The target was protein TusB from Alteromonadaceae.

Target sequence: MILHKLSHSPYSQKNFVSLLTRITDKDGILLTQDATYALSSTEYCQLLLKQTVNVYALEPDTIARGIQPVMSEIQLVDYAEFVTLALKYNNVISW

Starting binder sequence: SDEAILLRLAGRAGEIMPALNRIMAEIRAEHPGLDPASEESFELAHKEMKKAMPDLTREDIRAQYRFWVRTS

A model of the two together, with the target as the first chain:
Amino acid sequence: MILHKLSHSPYSQKNFVSLLTRITDKDGILLTQDATYALSSTEYCQLLLKQTVNVYALEPDTIARGIQPVMSEIQLVDYAEFVTLALKYNNVISW
Amino acid sequence: SDEAILLRLAGRAGEIMPALNRIMAEIRAEHPGLDPASEESFELAHKEMKKAMPDLTREDIRAQYRFWVRTS
């Protein structure tokens, strides 16, 4: 089980969709920094949720960008929840 | 263990993680190419973290630093 930590905007990352195909349904996805812009797109949120139900976004990064998430299936986590979330997975891989 | 320290300090993660993010951005700007996994990088970060949060022990800061490296 891997937690995939995304930090780059889906709008500027050329290989975004192809990288998602490497994510298994037992893995997790954590949106951080500019990757939180995906939260405002139904299309990107649906692509993420197609790979796994375990989709999270770092709440401080979301708030800092003024983002209103469009899908409630993506779980907002604070820094305390991020620590416990990261400890549940065998590895954290940063993109 | 690192996990025990991380869990004990989890309620302060909203203070610790932003401080460490800021400190590491400064270290990377001042020391380009320094490996964040190196002891030199840790010592620089420990010095700044101790100033920012003096109540954290060296062991607390080392556990947090290893977590930051692993999750960055």

All structures and effects on binding described here came from computational prediction, and none from a laboratory test.

The first variant changed binder Ala10 to Phe, in a loop where the alanine only grazed target Ala80. Following this substitution, the binder was predicted to bind more weakly, and the starting design remained the incumbent. Phe10 did rest against Ala80, so the contacts did not explain the loss. A rigid ring may have been awkward to accommodate here.

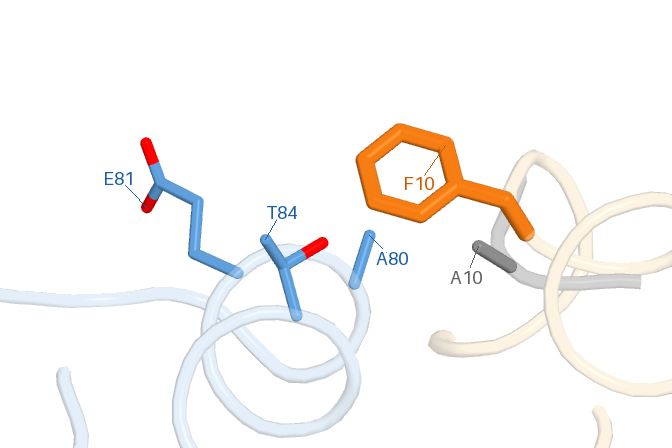
Ala10 to Phe near target Ala80, Glu81 and Thr84, with the old side chain gray, the new one orange and target residues blue. Here and below, any dashes link polar atoms that lie close in one sampled model; the description keeps to bonds found in a majority of the models.

Binder Phe67, in helix 4, lay against target Phe82, Val83 and Ala86. Changing Phe67 to Leu was unfavorable for predicted binding. Leu67 kept only Val83, although binder Met17 now reached Phe82. The smaller side chain probably could not span this nonpolar patch.

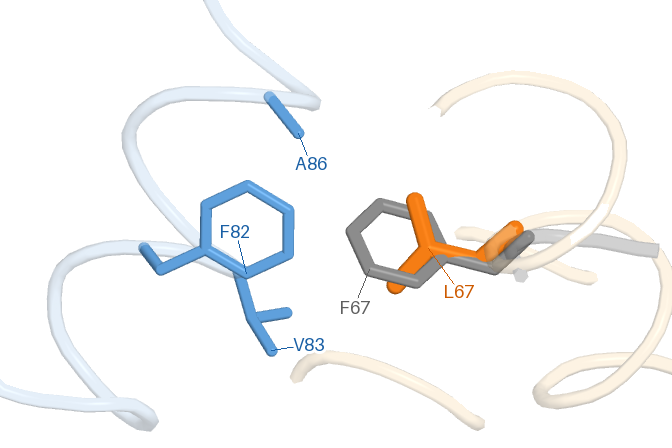
Phe67 to Leu, with target Phe82, Val83 and Ala86.

The next variant combined Asn21 to Gly, Phe67 to Tyr and Arg70 to His. Besides the patch under Phe67, these binder residues had made only light contacts: Asn21 with target Tyr79, and Arg70 with Ala86, Leu87 and Val92. Honestly, the modelled mutant looked like a large step backward. His70 hydrogen-bonded to the backbone of target Ala86 and settled against Ala86, Asn91 and Val92, but Tyr67 lost Phe82 and Gly21 lost Tyr79. Binder Met17 and Pro18 also stopped packing against Tyr79, while Leu7 shifted from target Leu87 to Val83 and Ala10 closed on Ala80. The weakened hold on the target's aromatic rings may have outweighed the gains, though no single substitution could be blamed.

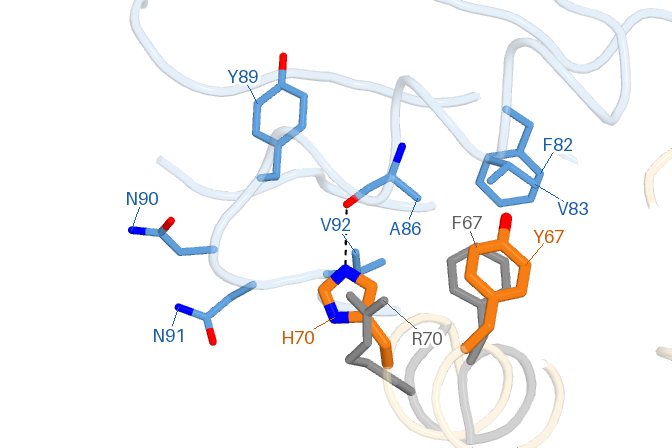
Arg70 to His and Phe67 to Tyr, with target residues including Phe82, Ala86, Asn91 and Val92.

Binder Leu7, in helix 1, rested on target Leu87. The Leu7 to Ser variant gave a predicted loss of affinity. Ser7 only brushed Leu87, and was probably too short and polar to replace the contact between leucines.

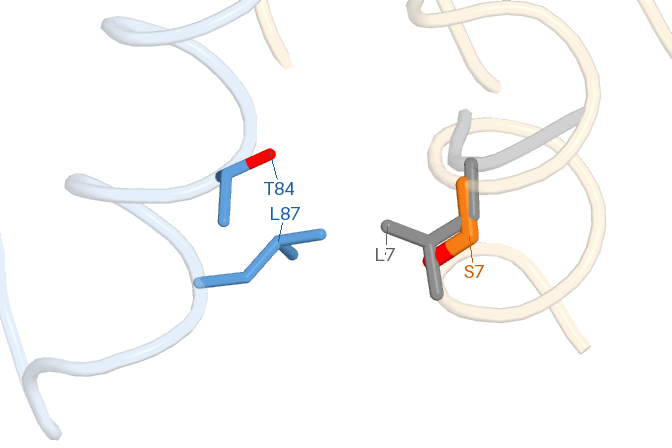
Leu7 to Ser, with target Thr84 and Leu87.

Leu7 to Glu, Ala10 to Pro and Ala13 to Leu came together. Binder Leu7 had met target Leu87, Ala10 had skimmed Ala80, and Ala13 in helix 2 had sat against Tyr79. Introducing them gave much looser predicted binding. Leu13 reached target Tyr79, Ala80 and Val83, and binder Leu6 gained Val83, but Glu7 and Pro10 made only faint contact with Leu87 and Ala80, respectively. A charge beside a nonpolar residue, or a proline constraining the loop, could have cancelled the added packing.

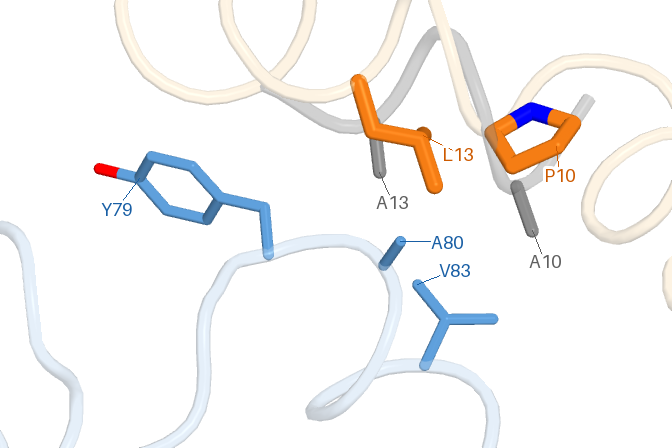
Ala13 to Leu and Ala10 to Pro, with target Tyr79, Ala80 and Val83.

The same binder positions, facing target Leu87, Ala80 and Tyr79, were then changed by Leu7 to Val, Ala10 to Gly and Ala13 to Gly. This greatly weakened modelled binding. Val7 had no consistent contact with the target, Gly10 grazed Tyr79 and Ala80, and Gly13 only grazed Tyr79. All the substitutions removed nonpolar surface, and the glycines may also have loosened the backbone.

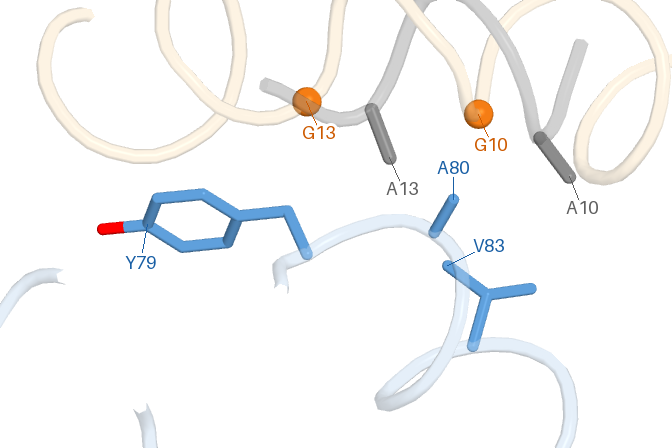
Ala13 to Gly and Ala10 to Gly, with target Tyr79, Ala80 and Val83.

Binder Leu6 also leaned on target Leu87 from helix 1. Following Leu6 to Lys, the binder was expected to bind far more weakly. Lys6 made only glancing contact with target Val83 and Leu87. These hydrocarbon side chains offered no partner for a charge, which likely made lysine a poor neighbor.

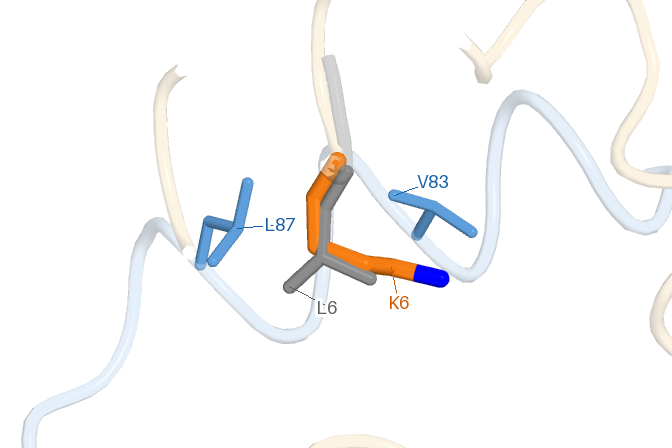
Leu6 to Lys, with target Val83 and Leu87.

Another variant carried Pro18 to His, Phe67 to Ile and Ser72 to Val. Binder Pro18 had rested on target Tyr79, Phe67 had covered Phe82, Val83 and Ala86, and the backbone of Ser72 had hydrogen-bonded to Ser94. The combination was highly unfavorable for predicted binding. The binder could not be placed reliably, so no new contacts could be read. Losing the ring at 67 may have contributed, given the earlier result with leucine.

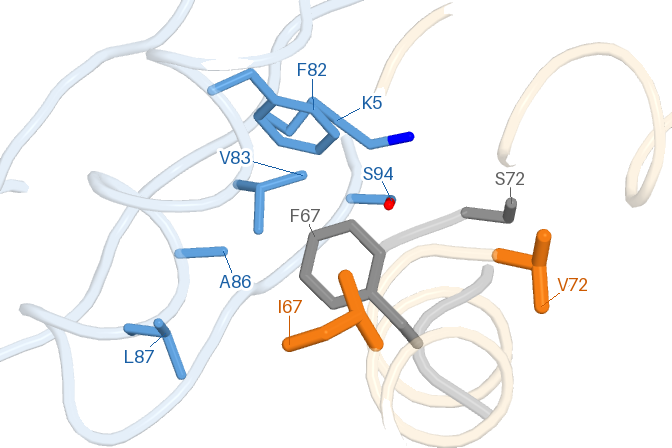
Phe67 to Ile and Ser72 to Val, with target residues including Phe82, Val83, Ala86 and Ser94.

Leu6 to Ile, Leu7 to Gln and Ala13 to Lys replaced both binder leucines on target Leu87 and the alanine on Tyr79. In the prediction, this mutant looked like a major step backward. Its position on the target was uncertain. Putting polar side chains at nonpolar contacts was a plausible cause, but the substitutions could not be judged separately.

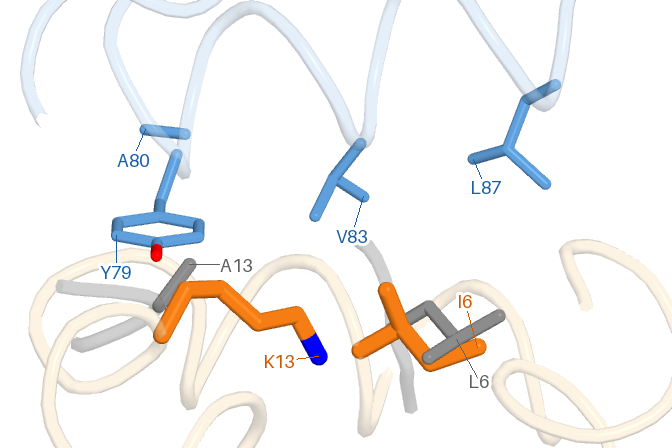
Ala13 to Lys and Leu6 to Ile, with target Tyr79, Ala80, Val83 and Leu87.

Binder Pro18, the helix 2 residue lying against target Tyr79, was next changed alone. The Pro18 to Ile variant showed a loss in predicted affinity. Ile18 merely skimmed the tyrosine. Proline's compact ring often sits well against an aromatic ring, and a branched chain apparently did not reproduce that fit.

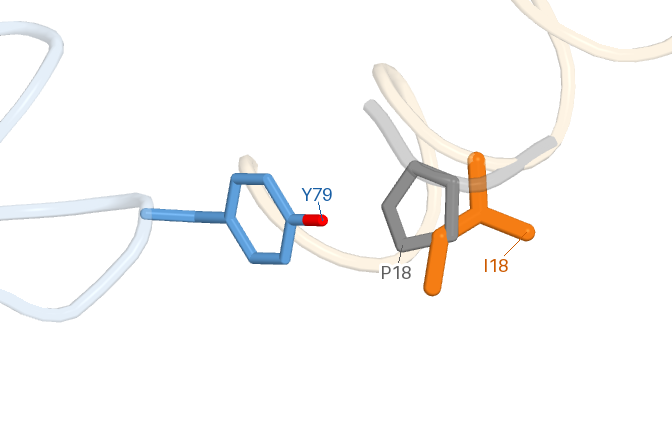
Pro18 to Ile, with target Tyr79.

Pro18 to Ile then appeared alongside Glu3 to Leu and Gly14 to Ala. Binder Glu3 had lain against target Leu87, while Gly14 had just reached Tyr79 near Pro18. With these introduced, the prediction was for much looser binding. Leu3 kept Leu87 and Ala14 met Tyr79, but Ile18 lost the target. Binder Leu6 gained Val83, and Leu7 and Ala10 gained Ala80, while Leu7 lost its packing with Leu87, Met17 with Tyr79, and Thr71 with Val92. The outcome was poorer than for Ile18 alone, perhaps because the binder had shifted across the site.

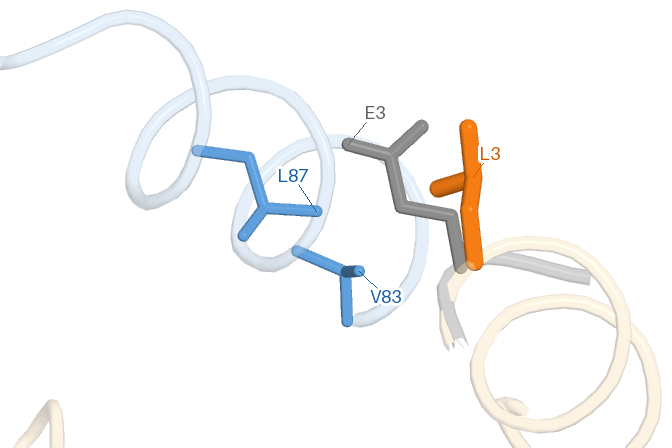
Glu3 to Leu near target Val83 and Leu87, with the old binder laid onto the new pose.

Pro18 to Leu was a further substitution at the binder's contact with target Tyr79. It sharply weakened computed binding. Like isoleucine, leucine only brushed the ring, suggesting that proline's shape mattered more than nonpolar bulk. The contacts did not explain why leucine fared worse than isoleucine.

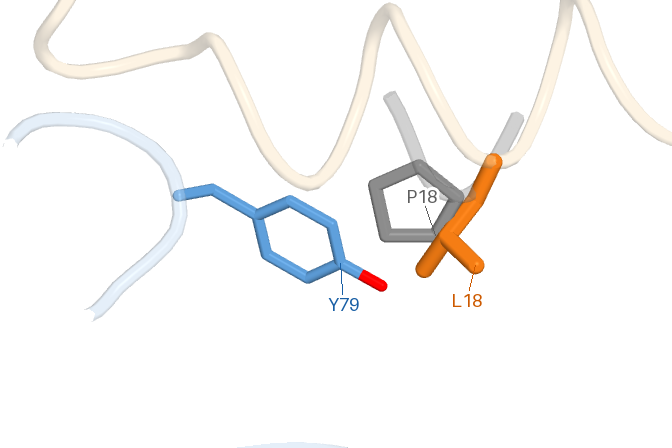
Pro18 to Leu, with target Tyr79.

Glu3 to Ser, Leu7 to Val and Arg70 to Ser shortened the binder's Glu3 and Leu7, both on target Leu87, and the arginine that hovered by Ala86, Leu87 and Val92. Following these substitutions, the binder was predicted to bind more weakly. Ser3 and Val7 retained only a light touch on Leu87, as did Ser70 on Val92. The shorter side chains probably buried less of the target.

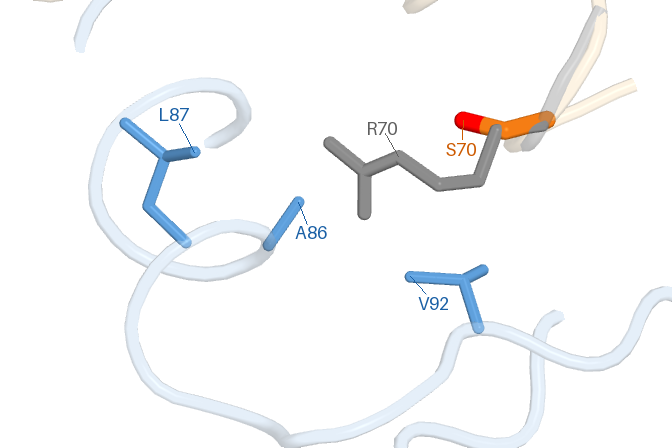
Arg70 to Ser, with target Ala86, Leu87 and Val92.

Arg70 to Trp changed only the binder's helix 4 arginine, with its loose contacts to target Ala86, Leu87 and Val92. The substitution was favorable for predicted binding, and this variant became the incumbent. Trp70 lay against Ala86 and the strand residues Asn91 and Val92, although binder Glu3 eased away from Leu87. The broad indole ring likely covered a surface between target helix and strand that the flexible, charged arginine had left mostly open.

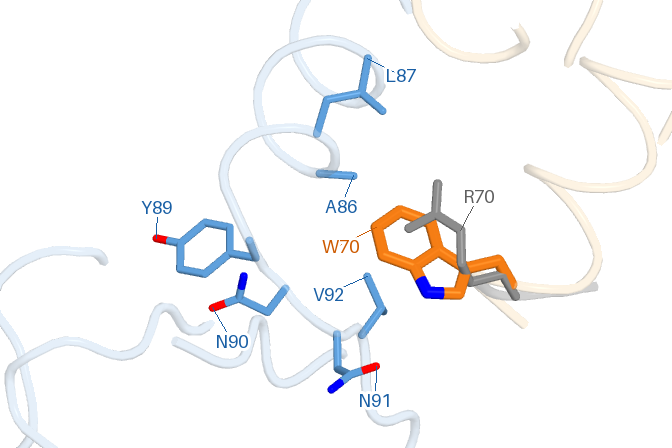
Arg70 to Trp, with target residues including Ala86, Leu87, Asn91 and Val92.

With Trp70 in place, the next variant added Glu3 to Arg, Ala10 to Leu and Glu26 to Arg. Binder Glu3 had been grazing target Leu87, Ala10 had been grazing Ala80, and Glu26 had made no lasting target contact. The modelled mutant looked like an improvement, and all three substitutions passed into the new incumbent. Leu10 nestled against target Ala80, Val83 and Thr84, whereas Arg3 still only brushed Leu87 and Arg26 stayed off the interface. Binder Met17 gained Phe82, while Leu6 and Leu7 no longer packed against Leu87. Leucine may have fitted the target helix better than the rigid phenylalanine tried earlier, but it was not tested alone, and the charge reversals could also have contributed.

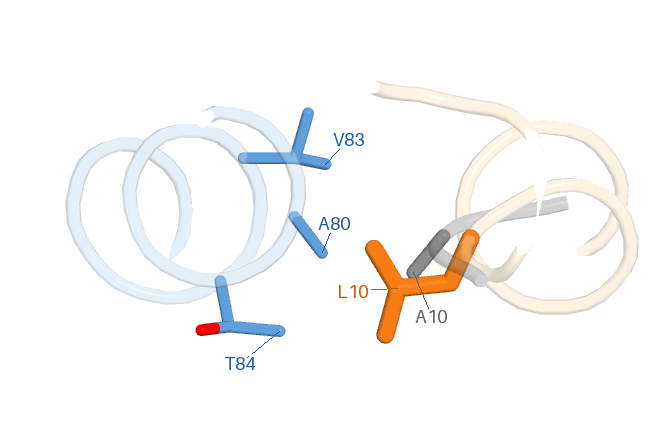
Ala10 to Leu, with target Ala80, Val83 and Thr84.

Asn21 to Val, Trp70 to Val and Thr71 to Gln followed. Binder Asn21 had skimmed target Tyr79, and Trp70 had covered Ala86, Asn91 and Val92. Thr71 had met Phe82 and Val92, with a hydrogen bond from its backbone to Ser94. The variant gave a large loss in predicted affinity. Neither valine held the target, and Gln71 kept Phe82 but lost Val92, its backbone bonding to target Lys5 instead of Ser94. Binder Leu6 and Leu7 regained Leu87 and Arg3 hydrogen-bonded to that residue's backbone, while Leu10 lost Thr84. The recovered helix 1 contacts apparently could not offset the losses, notably along the target strand.

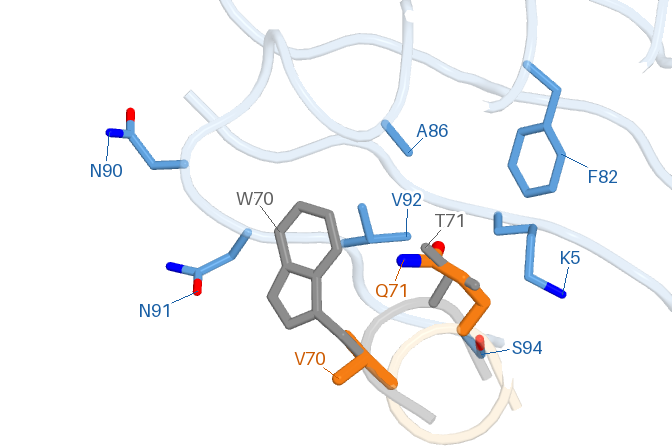
Thr71 to Gln and Trp70 to Val, with target residues including Lys5, Phe82, Val92 and Ser94.

Arg3 to Glu, Leu6 to Thr and Leu10 to Arg were then made on the incumbent. Binder Arg3 had lightly touched target Leu87, Leu6 had brushed Val83 and Leu87, and Leu10 had sat on Ala80, Val83 and Thr84. Introducing the set led to far looser predicted binding. No dependable binding arrangement emerged. A charge on the largely nonpolar patch at 10 and a more polar residue at 6 were both possible causes.

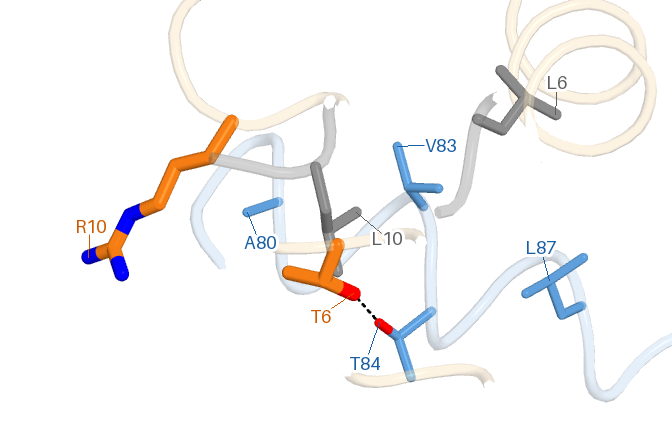
Leu10 to Arg and Leu6 to Thr, with target Ala80, Val83, Thr84 and Leu87.

Arg3 to Met, Leu6 to Ala and Leu10 to Phe altered the same binder residues, with their light contacts around target Leu87 and the firmer one across Ala80, Val83 and Thr84. These substitutions greatly weakened predicted binding. The binder's placement was again unreliable. All the new residues were nonpolar, which suggested that size and shape mattered too, though their separate effects were unknown.

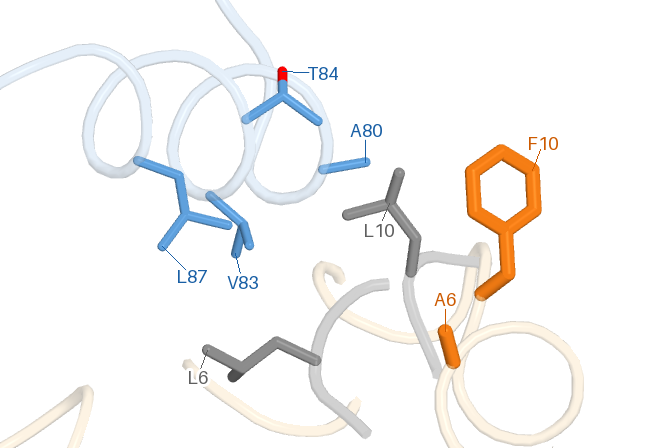
Leu10 to Phe and Leu6 to Ala near target Ala80, Val83, Thr84 and Leu87, with the variant laid onto the earlier design's pose.

The best design overall carried Glu3 to Arg, Ala10 to Leu, Glu26 to Arg and Arg70 to Trp. It was predicted to bind far better than the starting design, with a confidently modelled interface.

Final binder sequence: SDRAILLRLLGRAGEIMPALNRIMARIRAEHPGLDPASEESFELAHKEMKKAMPDLTREDIRAQYRFWVWTS

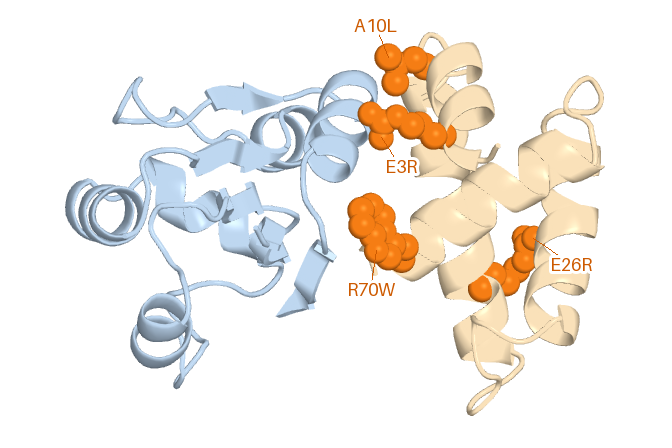
The final complex, with the target pale blue, the binder pale orange and side chains that differ from the start as orange spheres.

The predictions favored close, mostly nonpolar coverage of the target from Tyr79 to Val92. In binder helix 4, they favored Phe67 over target Phe82, Val83 and Ala86, and a large aromatic, Trp70, over Ala86, Asn91 and Val92. Binder Thr71 added packing with Phe82 and Val92, and the backbones of Thr71 and Ser72 hydrogen-bonded to target Ser94. Target Tyr79 was held by the binder's small Ala13, flexible Met17 and compact Pro18, with Met17 also reaching Phe82. The best design had a medium-sized aliphatic residue, Leu10, on target Ala80, Val83 and Thr84, although its benefit was never isolated from those of Arg3 and Arg26.

The predictions also favored keeping binder Leu6 and Leu7, even though their packing with target Leu87 had faded in the final design. They disfavored lysine at 6, serine at 7, phenylalanine at 10, branched replacements for Pro18 and the loss of the ring at 67. Added contacts tended not to pay when existing ones to target Tyr79, Phe82 or Val92 were given up.